Design review of a nanobody against an HMA domain

This site on an HMA domain-containing protein asks a binder to deal with mixed chemistry: basic side chains stand beside exposed leucine and tyrosine, near small polar residues and a loop bearing histidine and cysteine. All structures here are computer models, and every effect on binding is predicted from them rather than measured.

Target sequence: MKKIKLLIDGMHCASCASNIERSVRKVPGVKEVSVSLMLKKGTVEAEDSVTPEELKKAVLRAGYKASVE

Starting nanobody: QVQLQESGGGLVQAGGSLRLSCAASGRIDNLLMMGWYRQAPGKERELVATINSLGDISYADSVRGRFTIARDNAKNTVYLQMNSLNPEDTAVYYCNARLTDDDDDELYEYWGQGTQVTVSS

Structure prediction before any mutation:
């Protein structure tokens, strides 16, 4: 298990954060995700096989831009 | 090149309804999100509602329960049904689209020209 931290741009409301969490949870191997609107950050707990690129693409599919901290 | 064509704004009495439309056209490779923002005189632009390609929807708290966003995938068009309007909803409403090219993972953002919604008491 590992923790990956994301910086997320473009969130303007609480449901934006929830939508990002939903998209990230669909990535196989993701166990927990928490997205903070106030901090513009996400914390992801995932199996070691999950790559930062898979997570960034999941955020992009939700309509937002992420980078790895 | 993407163009956003807005329609449906106007003058309405408090308690009334309006429906805004925004159609996206041009070169659209991967349309990820469409939505509506608004800006009232002297205020910052604020989010109203979004819908992404996955079907996820977001609303500002101030419009939840009164406004409904919907998307027609066949027409690349987004709608905003605005019910129970009050004078505080008076603003210019802007359509927004976010997409990527097939060539890169960069997120591009486009805005419509804006449509005025005026709610009289």

At the start, the nanobody's CDR1 and CDR3 lie over the target's Leu60 to Lys65 stretch. CDR2 reaches target Ser15, Asn19, Arg22, Arg61 and Ala62, and the framework covers target His12 and Cys13. Each candidate is built on and compared with the reference, the best design so far.

The first candidate changes binder Leu54 to Gln, Ser58 to Glu and Tyr59 to Thr in CDR2. Leu54 rests against target Arg61, Ser58 hydrogen-bonds to target Ser15 and Asn19, and Tyr59 grazes target Cys13 and Ser15. The changes seem to do nothing for predicted binding, and the reference stays. Gln54 hydrogen-bonds to target Ser23 and the Arg61 backbone, and Glu58 to target Asn19 and Tyr64, while Thr59 makes no lasting contact. The new bonds may only repay the cost of taking polar groups out of water.

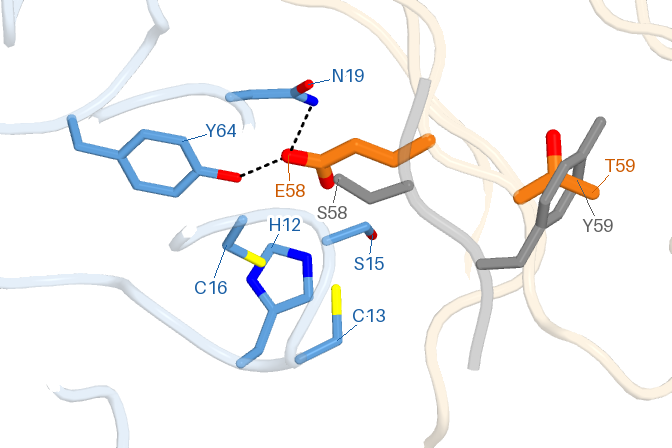
Binder Ser58 to Glu and Tyr59 to Thr near target Ser15, Asn19 and Tyr64, with old side chains gray, new ones orange and target residues blue. The close-ups each come from a single predicted structure, whose polar contacts are dashed; a bond that most other predictions lack is treated as absent in the text.

The next candidate changes binder Leu54, which leans on target Arg61, to Asn. According to the prediction, it binds no differently from the reference and is set aside. Asn54 only brushes target Ser23, Arg61 and Ala62, suggesting that the leucine's packing contributes little.

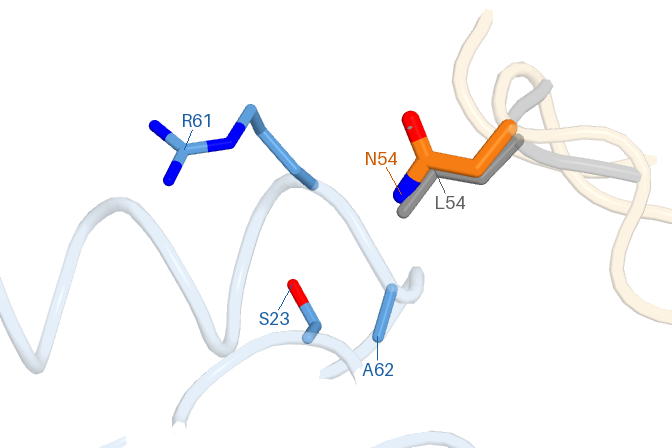
Binder Leu54 to Asn, with target Ser23, Arg61 and Ala62.

In CDR3, binder Leu107, which sits against target Leu60 and Tyr64, changes to Gln. Predicted binding is down against the reference, so leucine stays. The model finds no reliable placement for this candidate, but an amide is plausibly a poor partner for those largely nonpolar side chains.

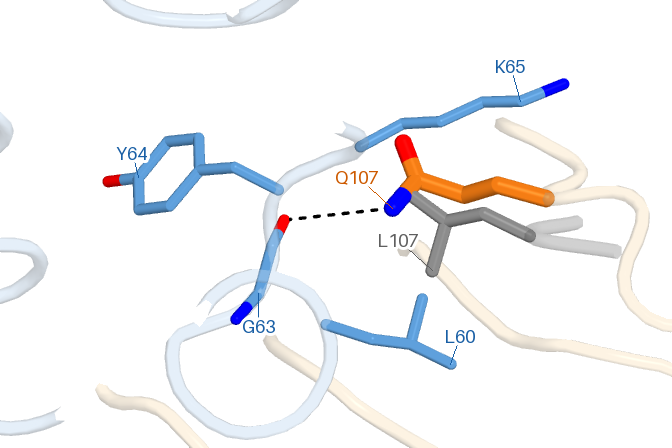
Binder Leu107 to Gln, with target Leu60, Tyr64 and Lys65.

Changing binder Ser58 to Gly removes the hydroxyl that bonds to target Ser15 and Asn19. So edited, the nanobody is expected to bind about as strongly, and the reference stands. Gly58 hardly reaches either residue, so the serine's hydrogen bonds appear dispensable.

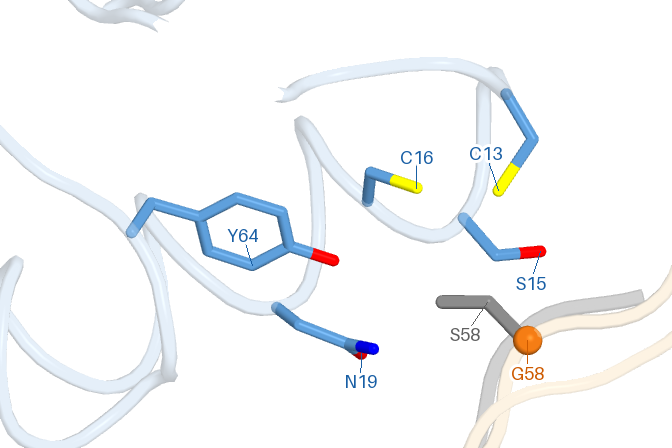
Binder Ser58 to Gly, with target Ser15 and Asn19.

Binder Asp104, a CDR3 residue without a consistent target partner, changes to Phe. The modelled complex appears more stable than the reference, and this candidate replaces it. Phe104 lies against target Lys57 and Leu60, while binder Asp105 loses its contact with that leucine. The ring probably helps by covering the leucine and the hydrocarbon stem of the lysine, a surface that aspartate suits poorly.

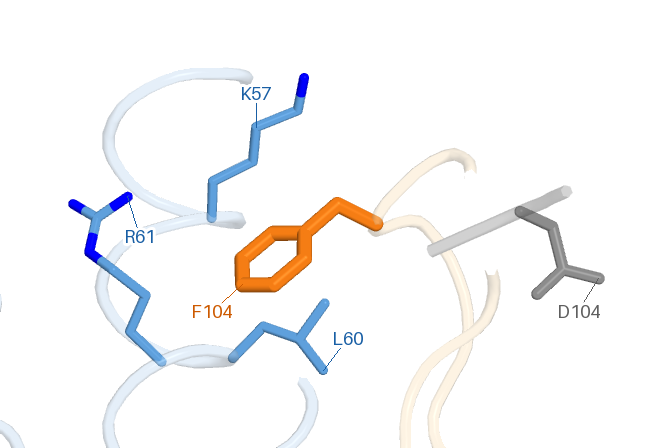
Binder Asp104 to Phe near target Lys57, Leu60 and Arg61, with the old binder laid onto the new pose.

With Phe104 in place, binder Asn52 changes to Phe, Leu54 to Ile and Asp105 to His. Asn52 bonds to the backbone of target Ala62, Leu54 touches target Arg61, and the Asp105 backbone bonds to target Lys65. The changes seem to hurt predicted binding badly and are dropped. No dependable pose emerges. Phenylalanine cannot replace the asparagine's hydrogen bond, but its share of the loss is unknown.

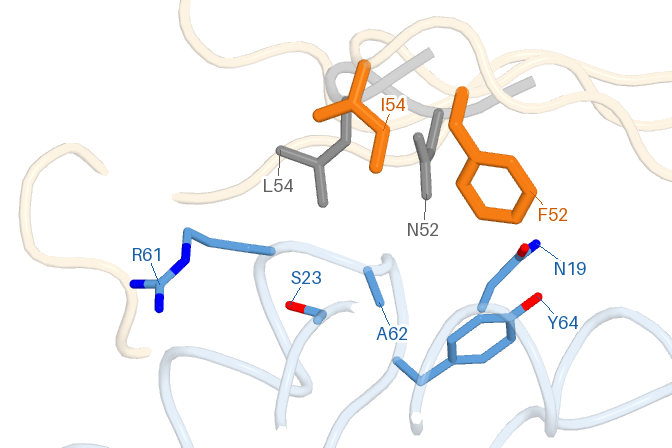
Binder Asn52 to Phe and Leu54 to Ile, with target Asn19, Arg61 and Ala62.

Another candidate changes binder Met33 to Trp and Asp103 to Trp. Met33 in CDR1 fits against target Gly63 and Tyr64, while Asp103 in CDR3 skims target Lys57. According to the prediction, the variant binds far worse than the reference and is discarded. Its placement is uncertain, though a rigid indole may be too large where flexible methionine approaches the target backbone.

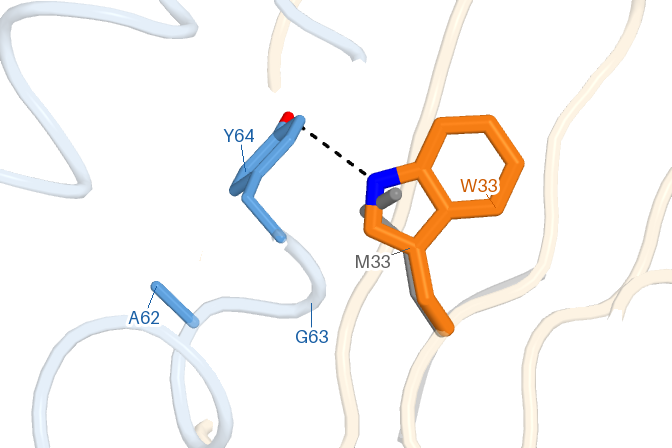
Binder Met33 to Trp, with target Ala62, Gly63 and Tyr64.

Binder Met33, on target Gly63 and Tyr64, next changes to Phe, along with Ser53 to Gln and Ile57 to Asn. These CDR2 residues lightly touch target Arg61 and Asn19, respectively. Predicted binding is sharply down against the reference, which stays. There is no trustworthy pose to inspect. Crowding by a ring at position 33 would fit both aromatic replacements, but neither is tested alone.

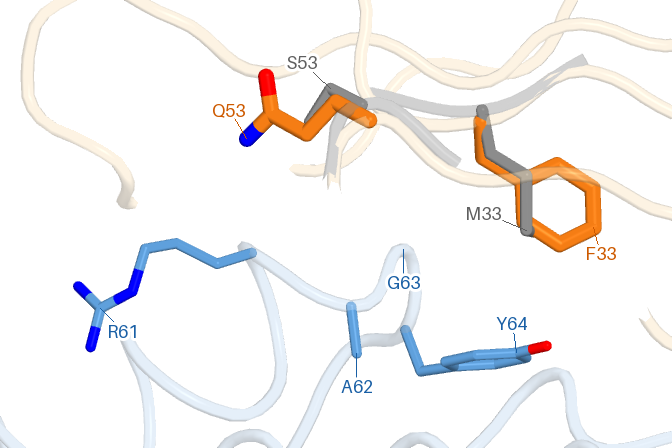
Binder Met33 to Phe and Ser53 to Gln, with target Arg61, Gly63 and Tyr64.

Binder Leu54 to Gln is now paired with Ser58 to Ala, replacing the leucine on target Arg61 and the serine bonded to target Ser15 and Asn19. With these changes the nanobody is expected to bind more strongly, and it becomes the reference. Gln54 keeps the packing and hydrogen-bonds to target Ser23, Lys26 and the Arg61 backbone, while Ala58 nestles against target Ser15. Glutamine apparently reaches partners that the shorter asparagine misses. Its earlier, neutral showing comes with different companions, so the credit belongs to the pair.

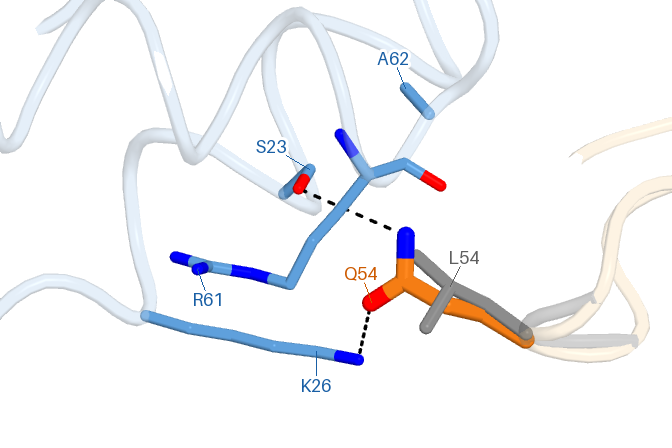
Binder Leu54 to Gln, with target Ser23, Lys26 and Arg61.

Binder Leu107, now touching target Leu60, Tyr64 and Lys65, changes to Tyr. The modelled complex appears less stable than the reference, and the candidate is dropped. Tyr107 covers the same residues, but target Lys65 loses its hydrogen bond to the binder's Asp105 backbone and its salt bridge to binder Glu106. The larger ring may displace the neighboring stretch of this loop.

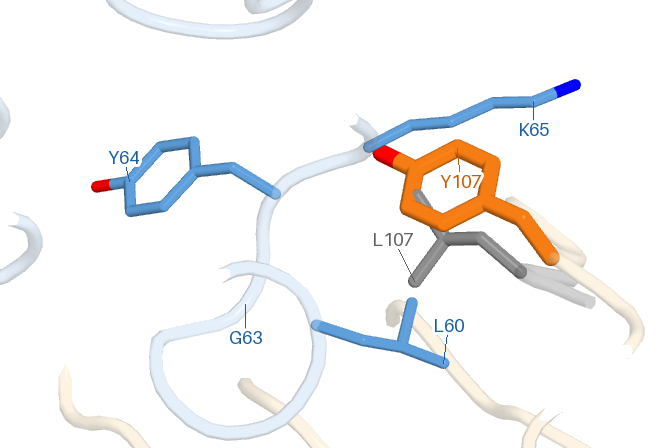
Binder Leu107 to Tyr, with target Leu60, Tyr64 and Lys65.

The next candidate changes binder Asp56 to Ile, Phe104 to Met and Asp105 to Glu. Asp56 touches target Asn19 and forms a salt bridge with target Arg22, Phe104 covers target Lys57, Leu60 and Arg61, and the Asp105 backbone bonds to target Lys65. The changes seem to hurt predicted binding greatly, and none is kept. Met104 and Glu105 preserve their predecessors' contacts, but Ile56 cannot pair with a charge. Binder Asn52 also loses its bond to target Ala62, and Gln54 its bonds to target Ser23 and Arg61, pointing to a loosened CDR2.

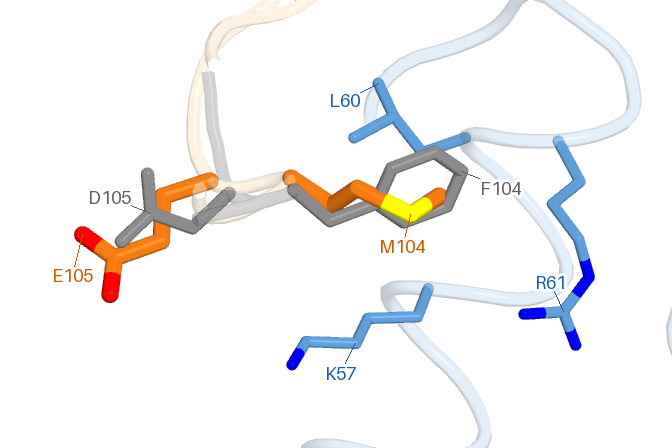
Binder Phe104 to Met and Asp105 to Glu, with target Lys57, Leu60 and Arg61.

Binder Ile57 to Ser, Tyr59 to Pro and Phe104 to Leu come together. Ile57 and Tyr59 make glancing contacts around target Ser15, while Phe104 spans target Lys57, Leu60 and Arg61. The prediction has this variant binding far worse than the reference, which is retained. Ser57 makes a backbone hydrogen bond to target Asn19 and Pro59 stays peripheral, but Leu104 misses target Arg61. Reduced coverage or backbone strain from proline could contribute, although the contacts hardly explain so large a loss.

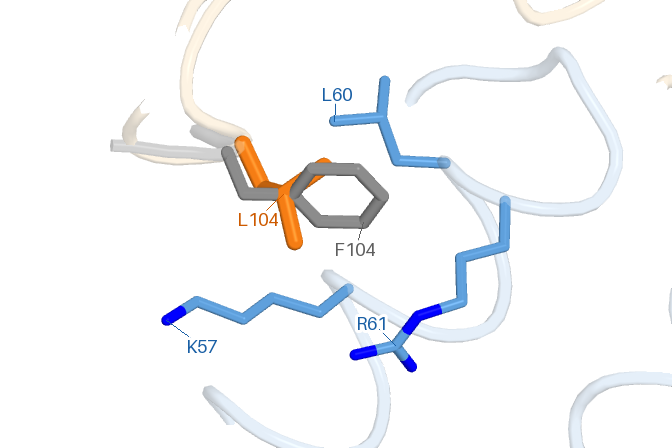
Binder Phe104 to Leu, with target Lys57, Leu60 and Arg61.

Within CDR3, binder Thr100 changes to Ala, Asp105 to Gln and Leu107 to Tyr. Thr100 touches target Leu60, the Asp105 backbone bonds to target Lys65, and Leu107 meets both of these and target Tyr64. Predicted binding is up against the reference, and all three changes carry forward. Ala100 largely withdraws from target Leu60, Gln105 hydrogen-bonds to target Glu53, and Tyr107 keeps the leucine's partners. Binder Glu106 holds its salt bridge and now packs against target Lys65, and binder Arg98 gains a bond to the backbone of target Gly10. Since Tyr107 alone is unfavorable, its companions may make room for the ring or simply outweigh its cost.

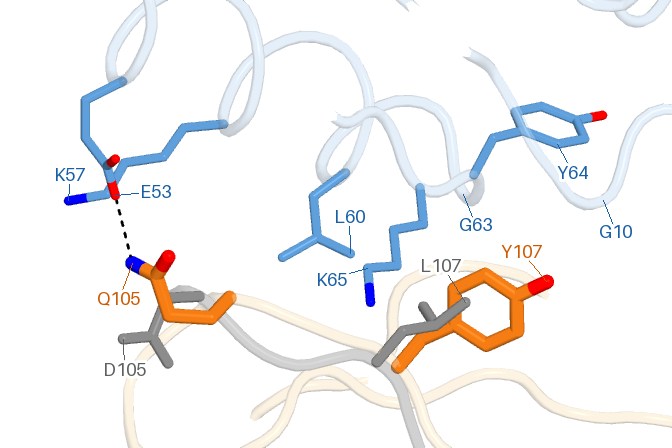
Binder Leu107 to Tyr and Asp105 to Gln, with target Glu53, Leu60, Tyr64 and Lys65.

On this reference, binder Thr50 changes to Lys, Asp56 to Gln and Phe104 to Gln. Thr50 in CDR2 just reaches target Tyr64, Asp56 pairs with target Arg22, and Phe104 covers target Lys57, Leu60 and Arg61. So changed, the nanobody is expected to bind far less strongly and is rejected. Lys50 bonds to target Tyr64 and Gln56 to the backbone of target Asn19, but the salt bridge disappears and Gln104 makes little contact. The added hydrogen bonds apparently cannot replace the charge pair and nonpolar cover.

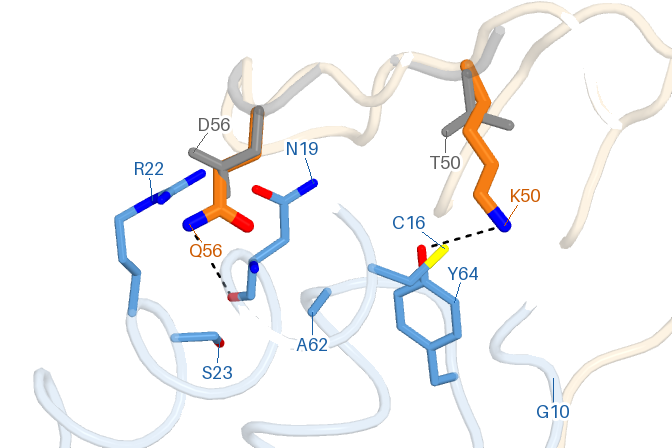
Binder Asp56 to Gln and Thr50 to Lys, with target Asn19, Arg22 and Tyr64.

Next, binder Asn52 changes to Leu, Ser53 to Gly and Glu106 to Tyr. Asn52 bonds to the backbone of target Ala62, Ser53 grazes target Arg61, and Glu106 pairs with target Lys65. The modelled complex appears much less stable than the reference, which stays. Leu52 packs against target Asn19 and Ala62, and Tyr106 against target Lys65, while Gly53 has no steady partner. Binder Gln54 loses its bond to target Ser23, and some framework packing goes too. Plain contact is probably a poor substitute for the polar pairings removed.

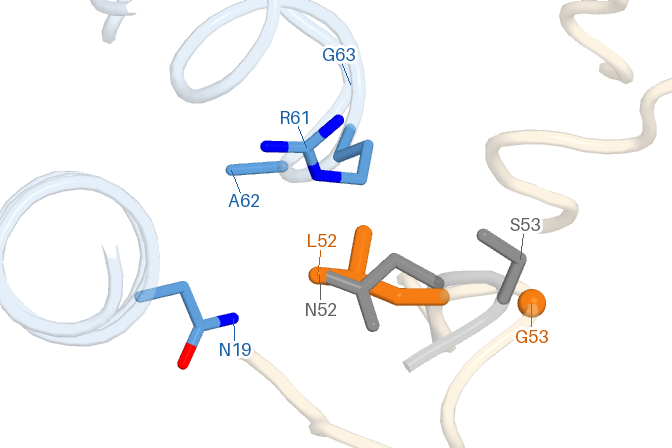
Binder Asn52 to Leu and Ser53 to Gly, with target Asn19, Arg61 and Ala62.

Binder Ile57, whose backbone now hydrogen-bonds to target Asn19, changes to Val. The change seems to do nothing to predicted binding and is not adopted. Val57 makes the same bond, presumably because a main-chain contact has little need of the extra methyl group.

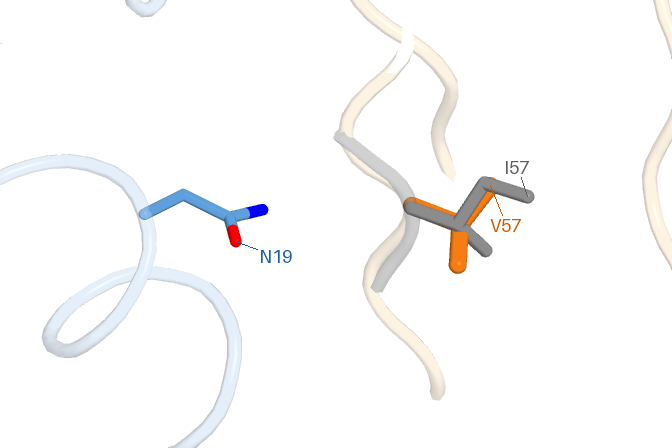
Binder Ile57 to Val, with target Asn19.

Another candidate changes binder Thr50 to Tyr, Ser53 to Lys and Asp56 to Glu. Thr50 and Ser53 brush target Tyr64 and Arg61, respectively, and Asp56 meets target Asn19 and Arg22. According to the prediction, it binds far worse than the reference and is discarded. Tyr50 hydrogen-bonds to target Asn19 and Tyr64, Glu56 retains the salt bridge, and Lys53 finds no lasting partner. However, binder Asn52 stops packing against target Ala62, and Gln54 loses its bonds to target Ser23 and Arg61. The added bulk may push CDR2 out of position.

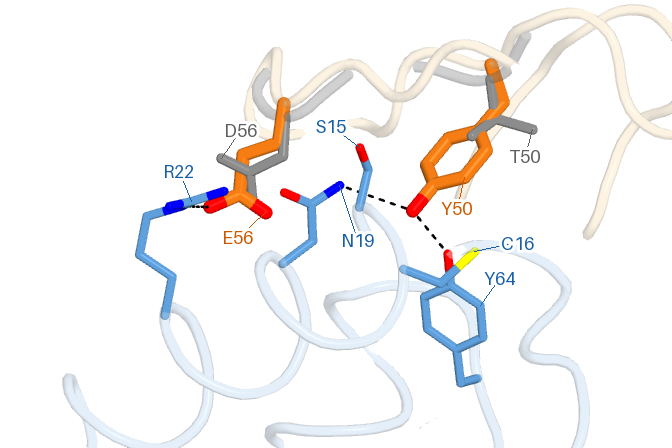
Binder Thr50 to Tyr and Asp56 to Glu, with target Cys16, Asn19, Arg22 and Tyr64.

Binder Asn52 to Tyr, Asp56 to Asn and Phe104 to Tyr alter the residues that meet the target's Ala62 backbone, Arg22 and Leu60 patch, respectively. Predicted binding is far down against the reference, and the changes are dropped. The model cannot place this candidate with confidence. Crowding at position 52 and lost charge at 56 are plausible causes, but cannot be separated from the new hydroxyl at 104.

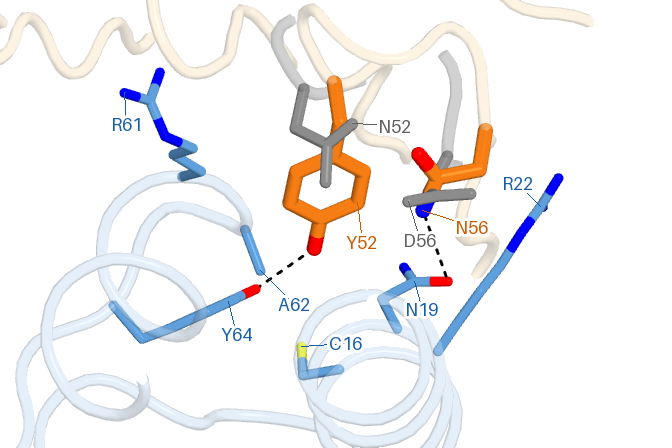
Binder Asn52 to Tyr and Asp56 to Asn, with target Asn19, Arg22 and Ala62.

The best design overall carries Leu54 to Gln, Ser58 to Ala, Thr100 to Ala, Asp104 to Phe, Asp105 to Gln and Leu107 to Tyr. It is predicted to bind far better than the starting nanobody, and its interface is modelled with confidence.

Final nanobody: QVQLQESGGGLVQAGGSLRLSCAASGRIDNLLMMGWYRQAPGKERELVATINSQGDIAYADSVRGRFTIARDNAKNTVYLQMNSLNPEDTAVYYCNARLADDDFQEYYEYWGQGTQVTVSS

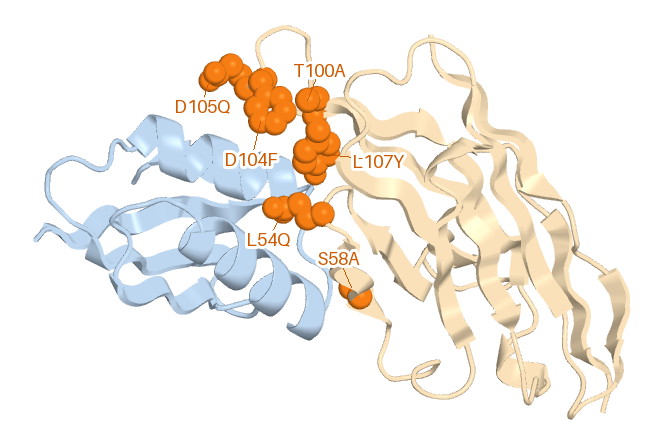
The whole final complex, with the target pale blue, the binder pale orange and side chains that differ from the start as orange spheres.

The predictions favor nonpolar cover around target Leu60, flanked by well-placed polar groups. The clearest gain is binder Phe104, which in the final model lies across target Lys57, Leu60 and Arg61 and is the only improvement isolated by a single change. Binder position 107 favors a substantial hydrophobic group against target Leu60 and Tyr64. Leucine serves, glutamine fares worse, and tyrosine is favored only in the company of Ala100 and Gln105. Binder Leu32 and Met33 complete this patch, while framework Tyr37 and Leu47 cover the target's His12 region.

Among polar contacts, the favored design keeps binder Asn52 on the backbone of target Ala62, Arg98 on the backbone of target Gly10 and Gly63, and the acids Asp56 and Glu106 opposite target Arg22 and Lys65. It also pairs binder Gln54, which reaches target Ser23 and Arg61, with a small Ala58. Binder position 58 tolerates several side chains, and 57 accepts valine.

The predictions argue against aromatic rings at binder position 33, large residues at 50 and 52, and removing the acids at 56 and 106, although all these warnings rest on combined changes. They favor new hydrogen bonds only where the existing packing, charge pairs and seating of CDR2 survive.